Designing a minibinder against an ANTAR domain-containing protein

A glycine in the middle of a helix, having no side chain, leaves room for a binder to lie close against the ANTAR domain-containing protein of Streptomyces typhae. Nonpolar residues flank it, and an aspartate and a glutamine sit a turn away.

Target sequence: MPSKEAGVPHVQTSPQTCPDQSSPAVQAAIVRLRAEAEHLRRAAASHAVVDQAIGVLIAAGRLTPEQGWQVLRGVSQHRNVKLRRVAELVVGWGSGGQLPPDITTWIRVGIQRAAVTGDGPPGT

Starting minibinder, with 65 residues in three helices: MSELEKEFKKELIEYLEKYGGKYFTPNMAYGMVRYLAKKLKISEEEVERLIKIVKEVKKKWEEKQ

This is the structural model for those sequences.
């Protein structure tokens, strides 16, 4: 009590507040909400990088957005690699990085297939 | 505006007219510009200007719908 009466409030910049005697249901809800927020952040990041990869393919292969999506999906399915990982590789390649040789092959095949079906005769 | 920026804007407008702008997102534009930055070895300052052009062209396209 005298320490409180010293009139010096503690300003804490860290989350040192221990969980109190709050109900287990409230604590469980907090944990669940934090997990959901993290999941949503990861999902949003995945959509962003997939769109960026489509943009790279549009520029590199003169594709439509749909064709770029189909190239990424096809590589993901054929190589059994998560779509986000394929997109990350494509974005890195578009920024000057290298693609693994097998991924490069499937991307080039996908671009070539899209050009044949999408635009007809021109576009080699 | 520079000659590079004028040509990029012209080609972007032609692309949107051909393929429809409603399926073209800002992140797709960012990916396109990153590829062009690699190919043409342009500065980060020029990248920012190209991205601004994408946003302007897309906005005007949406206003016409």
């Amino acid at each position: 009590m005298p320490s409180k009466e010293a009139g010096v409030p503690h300003v804490q910049t860290s989350p040192q507040t221990c969980p109190d005697q709050s109900s287990p249901a409230v604590q469980a809800a907090i944990v669940r909400l934090r997990a959901e927020a993290e999941h949503l952040r990861r999902a949003a990041a995945s959509h962003a990088v997939v769109d960026q990869a489509i943009g790279v393919l549009i520029a590199a292969g003169r594709l439509t957005p749909e064709q770029g999506w189909q190239v990424l999906r096809g590589v993901s399915q054929h190589r059994n690699v998560k779509l986000r990982r394929v997109a990350e590789l494509v974005v890195g390649w578009g920024s000057g990085g290298q693609l693994p040789p097998d991924i490069t092959t499937w991307i080039r095949v996908g671009i070539q297939r899209a050009a044949v079906t999408g635009d007809g005769p021109p576009g080699t | 505006m520079s000659e590079l920026e004028k040509e990029f804007k012209k080609e972007l407008i032609e692309y949107l007219e051909k393929y429809g702008g409603k399926y073209f997102t800002p992140n797709m534009a960012y990916g396109m510009v990153r590829y062009l930055a690699k190919k043409l070895k342009i500065s980060e300052e020029e990248v920012e200007r190209l991205i601004k052009i994408v946003k302007e062209v897309k906005k005007k396209w949406e206003e016409k719908q």

All complexes described here are computer models, and the outcomes are predicted from them rather than measured.

At the start, the binder's helix 2 lays M28, M32 and Y35 along the target helix around that glycine, G55. Binder T25 and R34 hydrogen-bond to target D51 and Q52, respectively. Each mutant is made from the running best, initially this design, and compared with it.

What happens with Y15P+K18E+N27K? The mutant underperforms badly in silico. Binder Y15 had touched target I58 and P65, and N27 had sat against target A48, D51 and Q52, but now no reliable binding pose emerges. Proline may disrupt helix 1, though its effect cannot be separated from the others.

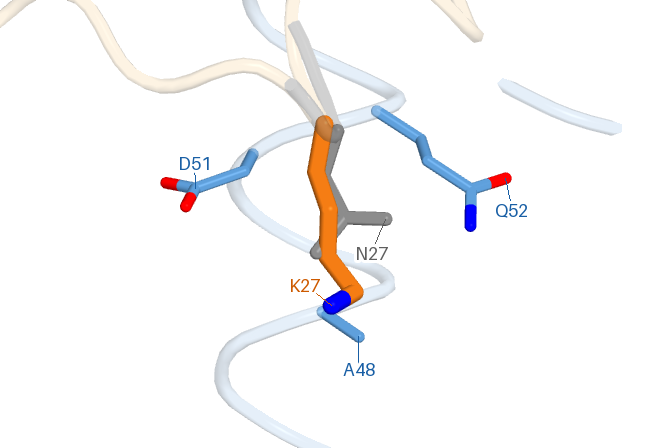
N27K beside target A48, D51 and Q52, with the old side chain gray, the new one orange and target residues blue. Each close-up shows one of several predicted models, with close polar atoms joined by dashes; some don't hold up in repeat predictions, and the text doesn't count them.

How does M28R+R34Y fare? It also underperforms by a wide margin and cannot be placed with confidence. Arginine puts a charge where methionine met target D51, I54 and P65, a partly nonpolar spot that may suit it poorly. Tyrosine replaces the arginine that bonded to target Q52.

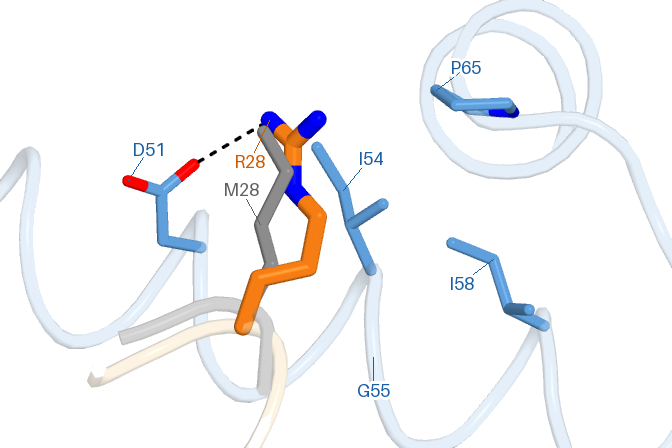
M28R among target D51, I54, G55, I58 and P65.

What does Y30L+Y35I+E48K do? It underperforms in silico. Binder L30 only grazes target Q52, where tyrosine had rested, and I35 keeps target V56 and A59 but misses A60. Binder position 48 has no stable contact before or after, so lost coverage along helix 2 is a plausible cause.

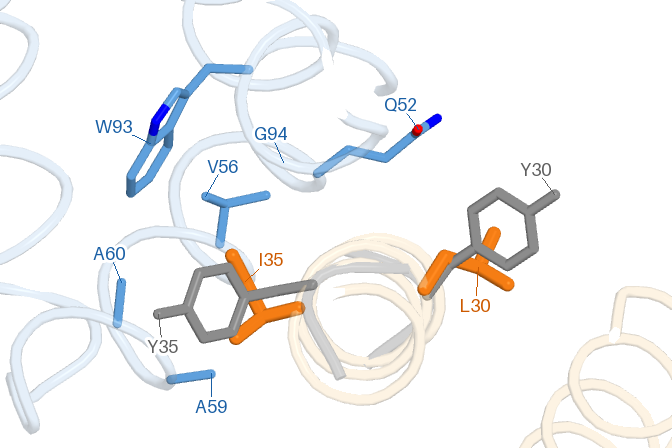
Y35I and Y30L with target Q52, V56, A59 and A60.

Where does Y19T+M32I+Y35V land? It underperforms the running best. Binder I32 retains methionine's contacts with target G55, I58 and A59, but T19 loses target T64 and V35 loses target A60. All the new side chains branch near the backbone, which may also make the helices less stable.

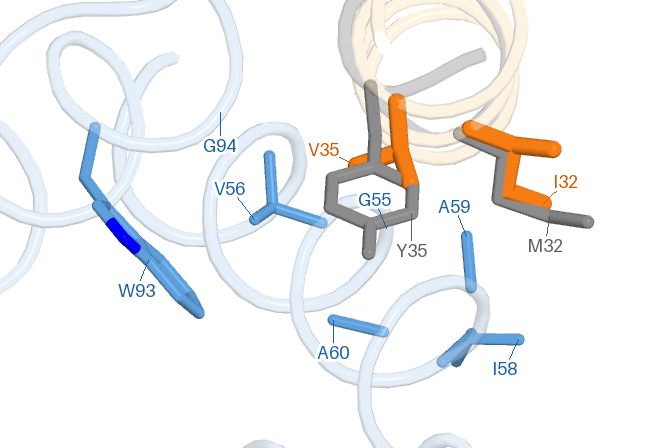
M32I and Y35V with target G55, V56, I58, A59 and A60.

And M28V+Y35F? This pair underperforms in silico. Phenylalanine preserves tyrosine's contacts with target V56, A59 and A60, while the shorter valine no longer reaches target P65. Binder F24 picks up that proline, but M32 loses target A59.

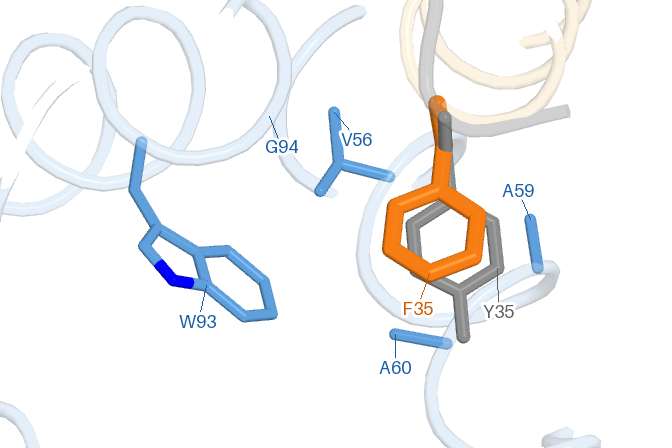
Y35F near target V56, A59 and A60, with the old binder overlaid on the new pose.

What comes of Y35V+K38P? The mutant underperforms. Binder V35 trades target A60 for G94, and P38 gives up lysine's contacts with target S95 and G96. Proline lacks a backbone hydrogen-bond donor and may distort the end of helix 2.

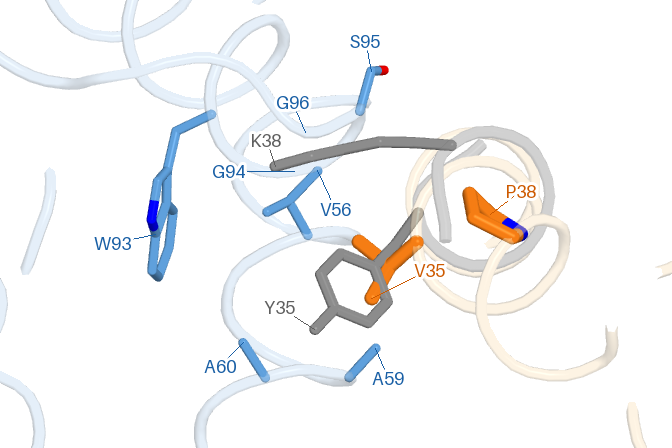
Y35V and K38P with target V56, A59, G94, S95 and G96.

How does R34M+Y35I compare? It outperforms in silico and becomes the running best. Binder position 34 exchanges its hydrogen bond to target Q52 for nonpolar contact with target L33, A37, V91 and G94, while I35 covers target V56, A59 and A60. The pose shifts: binder Y23 gains target E66 and W69, including a backbone hydrogen bond to the latter, and M28 leaves target P65. Since Y35I also appeared in an underperforming mutant, methionine is a tempting explanation, but neither mutation is tested alone.

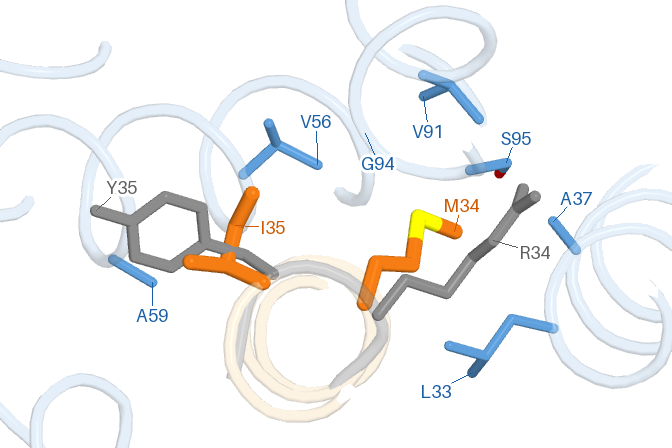
R34M and Y35I with target L33, A37, V56, A59 and V91, the old binder overlaid on the new pose.

What follows from Y30F+G31A? It heavily underperforms the new running best. Binder Y30 had come to rest on target E36 and L40, whereas F30 merely brushes target Q52. The methyl group of binder A31 presses against target Q52 and G55, perhaps driving the shift in pose that takes binder Y15 and Y19 off target P65.

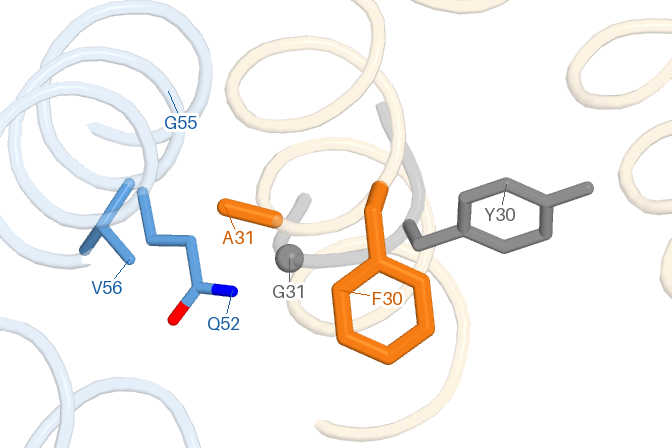
Y30F and G31A with target Q52, G55 and V56, the old binder overlaid on the new pose.

How about N27E+K39M? In silico it underperforms by a long way. Binder E27 adds contact with target A48 and a hydrogen bond to target Q52, while M39 loses a faint touch on target A59. The binder moves, and its Y23 loses target E66 and W69, which may outweigh the new bond.

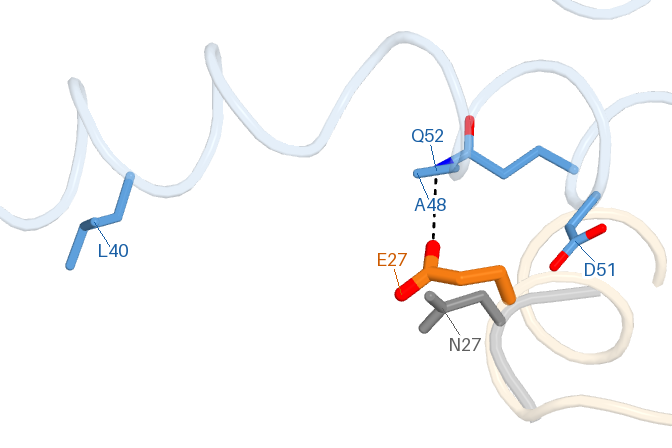
N27E with target L40, A48, D51 and Q52.

What is the effect of Y19F+L36V? The mutant underperforms severely. Binder F19 keeps target P65 and adds T64 and P122, while V36 loses a glancing contact with target V8. Again the pose changes and binder Y23 parts from target E66 and W69, suggesting that local gains can come at a cost elsewhere.

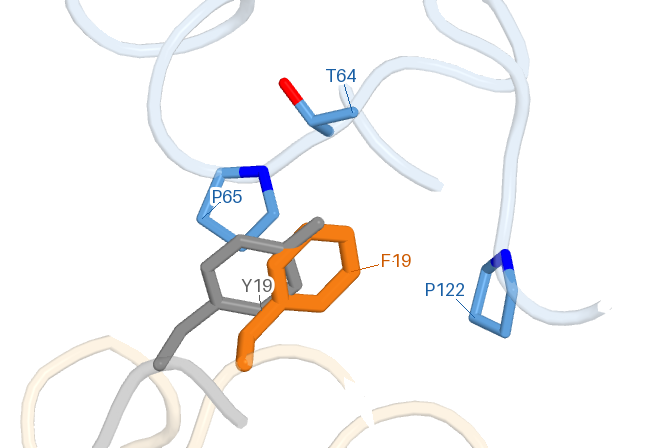
Y19F with target T64, P65 and P122.

How does Y23I+I51L do? It underperforms greatly in silico. In the binder's loop, I23 keeps only target P65, losing E66, W69 and the backbone hydrogen bond as the pose shifts. In helix 3, L51 loses target E36. Isoleucine probably cannot span the surface that tyrosine's ring covered.

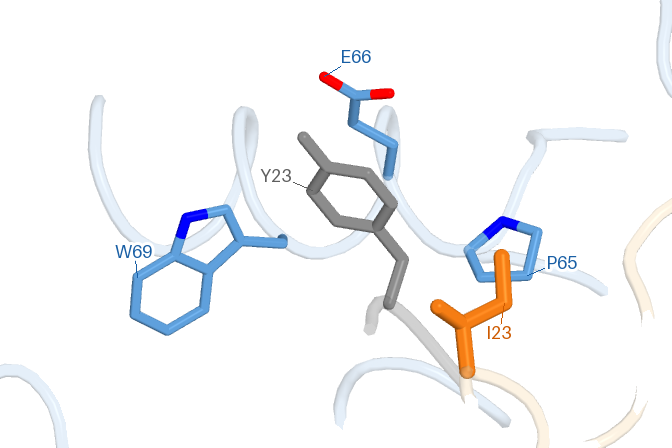
Y23I with target P65, E66 and W69.

What about F24Y+E44R? This mutant underperforms by a large margin. Binder Y24 meets target I58 and P65 as phenylalanine did, but R44 loses target A28, the pose shifts, and binder E48 loses its salt bridge to target R32. Repulsion between the arginines is one possible reason.

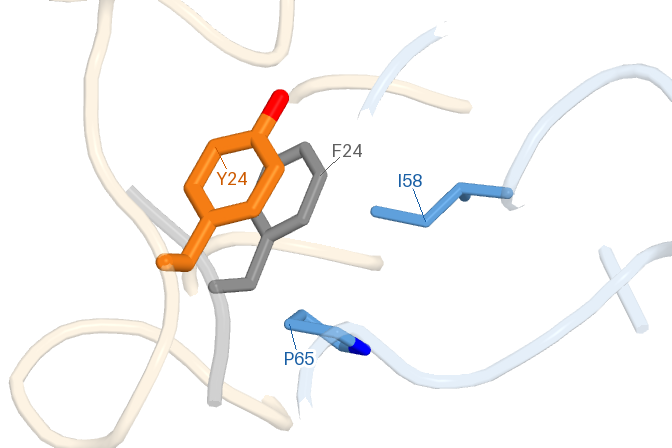
F24Y with target I58 and P65, the old binder overlaid on the new pose.

Where does K38R+K39F stand? It underperforms markedly in silico. Binder R38 keeps the hydrogen bond to the backbone of target W93, and both new side chains lie against that tryptophan. Binder M34 loses target G94 and E48 eases off target R32, but the contacts do not explain so large a drop.

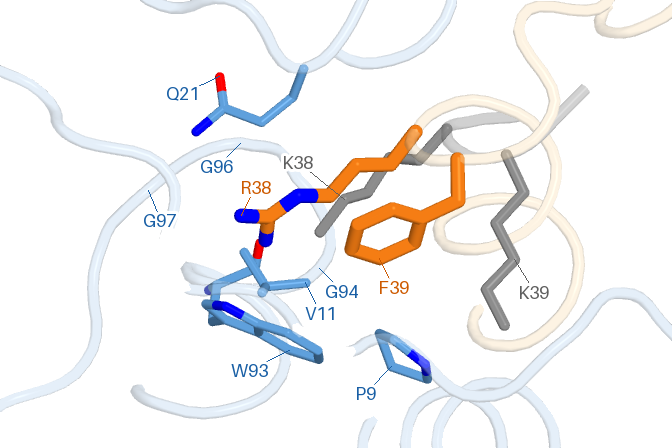
K38R and K39F with target W93, G94 and G96.

What does M32W+E44I+E48Q bring? It performs about level with the running best and is not kept. Binder W32 holds target G55 but loses A59, and Q48 gives up the salt bridge to target R32. Binder I44 spreads across target A28, A29 and R32, possibly offsetting those losses.

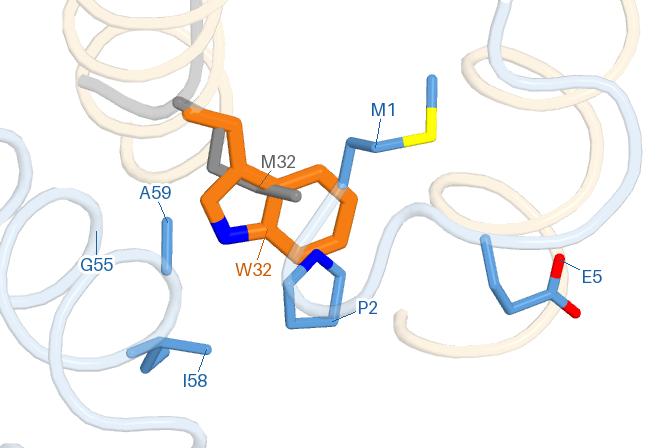
M32W with target G55, I58 and A59.

And E11R+M32E+E48M? It underperforms sharply in silico. Binder R11 loses a light touch on target A6, E32 keeps target A59 but not G55, and M48 meets target R32 without a salt bridge. The pose shifts, perhaps because a carboxylate is costly to bury against the nonpolar target helix.

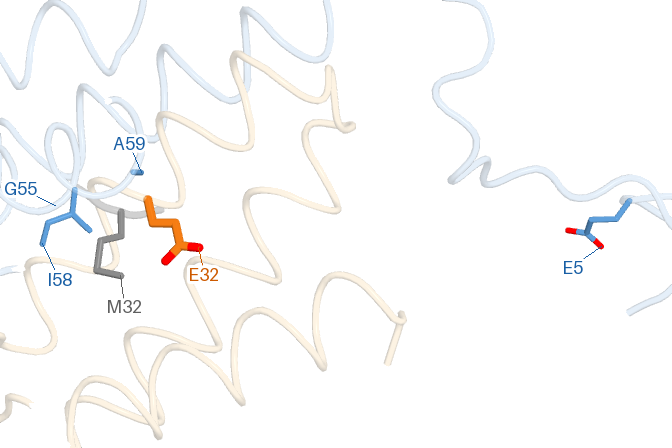
M32E with target E5, G55, I58 and A59.

How does Y15N+I51V+K60E fare? It outperforms in silico, and all three mutations pass into the running best. Binder N15 still contacts target P65, V51 leaves target E36 and just grazes L33, and binder position 60 stays without a steady partner. These contacts offer no clear reason for the gain.

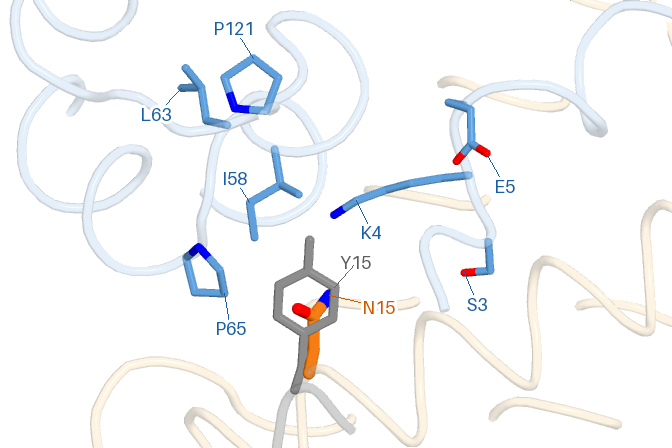
Y15N with target I58, L63 and P65.

What happens with Y30L+V54T? The mutant underperforms drastically, with no dependable pose. Binder Y30 had only skimmed target L33, E36, L40 and Q52, and binder V54 had no stable target contact. The cause may therefore lie partly in the binder's own fold.

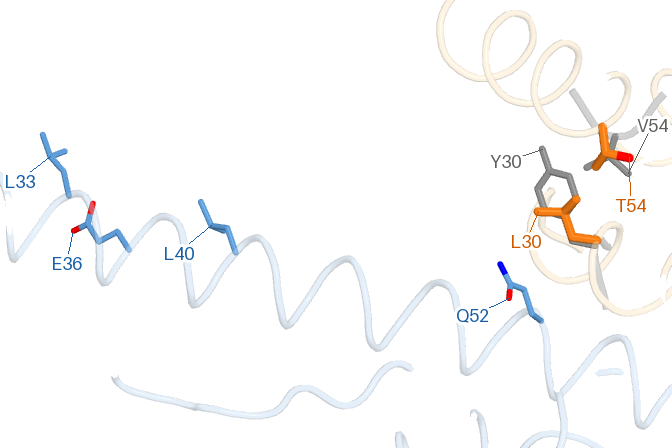
Y30L and V54T with target L33, E36, L40 and Q52.

What comes of F24Y+Y30F? It underperforms in silico. Binder Y24 retains target I58 and P65, but F30 loses tyrosine's light contacts and N15 slips off target P65. Adding a hydroxyl at one position, removing it at the other, or both could be responsible.

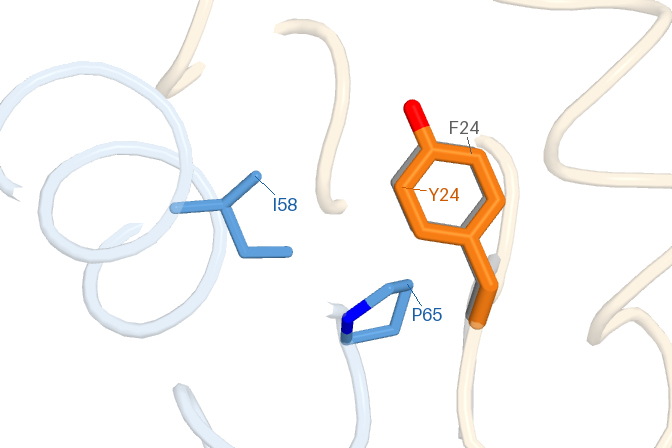
F24Y with target I58 and P65.

The overall best design carries Y15N+R34M+Y35I+I51V+K60E. It far outperforms the starting design in silico, and its interface is predicted with confidence.

Final sequence: MSELEKEFKKELIENLEKYGGKYFTPNMAYGMVMILAKKLKISEEEVERLVKIVKEVKKEWEEKQ

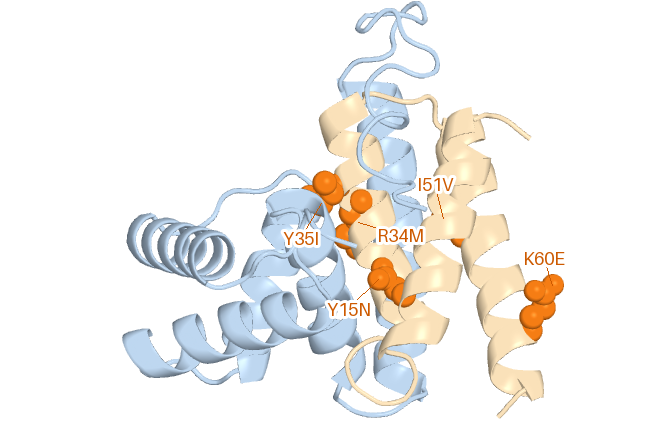
The final complex, with the target pale blue, the binder pale orange and side chains that differ from the start as orange spheres.

The predictions favor a binder with a nonpolar face on helix 2: M28 against target I54 and W69, M32 over target G55 and A59, I35 on target V56, A59 and A60, and M34 reaching target L33, V91 and G94. In the preceding loop they favor aromatic rings, with Y23 spanning target P65, E66 and W69, and F24 on target I58 and P65. Polar groups border this core. Binder T25 and a neutral N27 meet target D51, K38 bonds to the backbone of target W93, and acidic E44 and E48 pair with target R32, although a mutant lacking both acids holds level.

Because the mutations come in groups, what to avoid remains an inference. The predictions lean against proline in the helices, charge at binder positions 27, 28 and 32, arginine facing target R32, and replacement of binder Y19, Y23, F24 or Y30. They favor keeping the loop seated on target W69 over adding contacts that move the whole binder.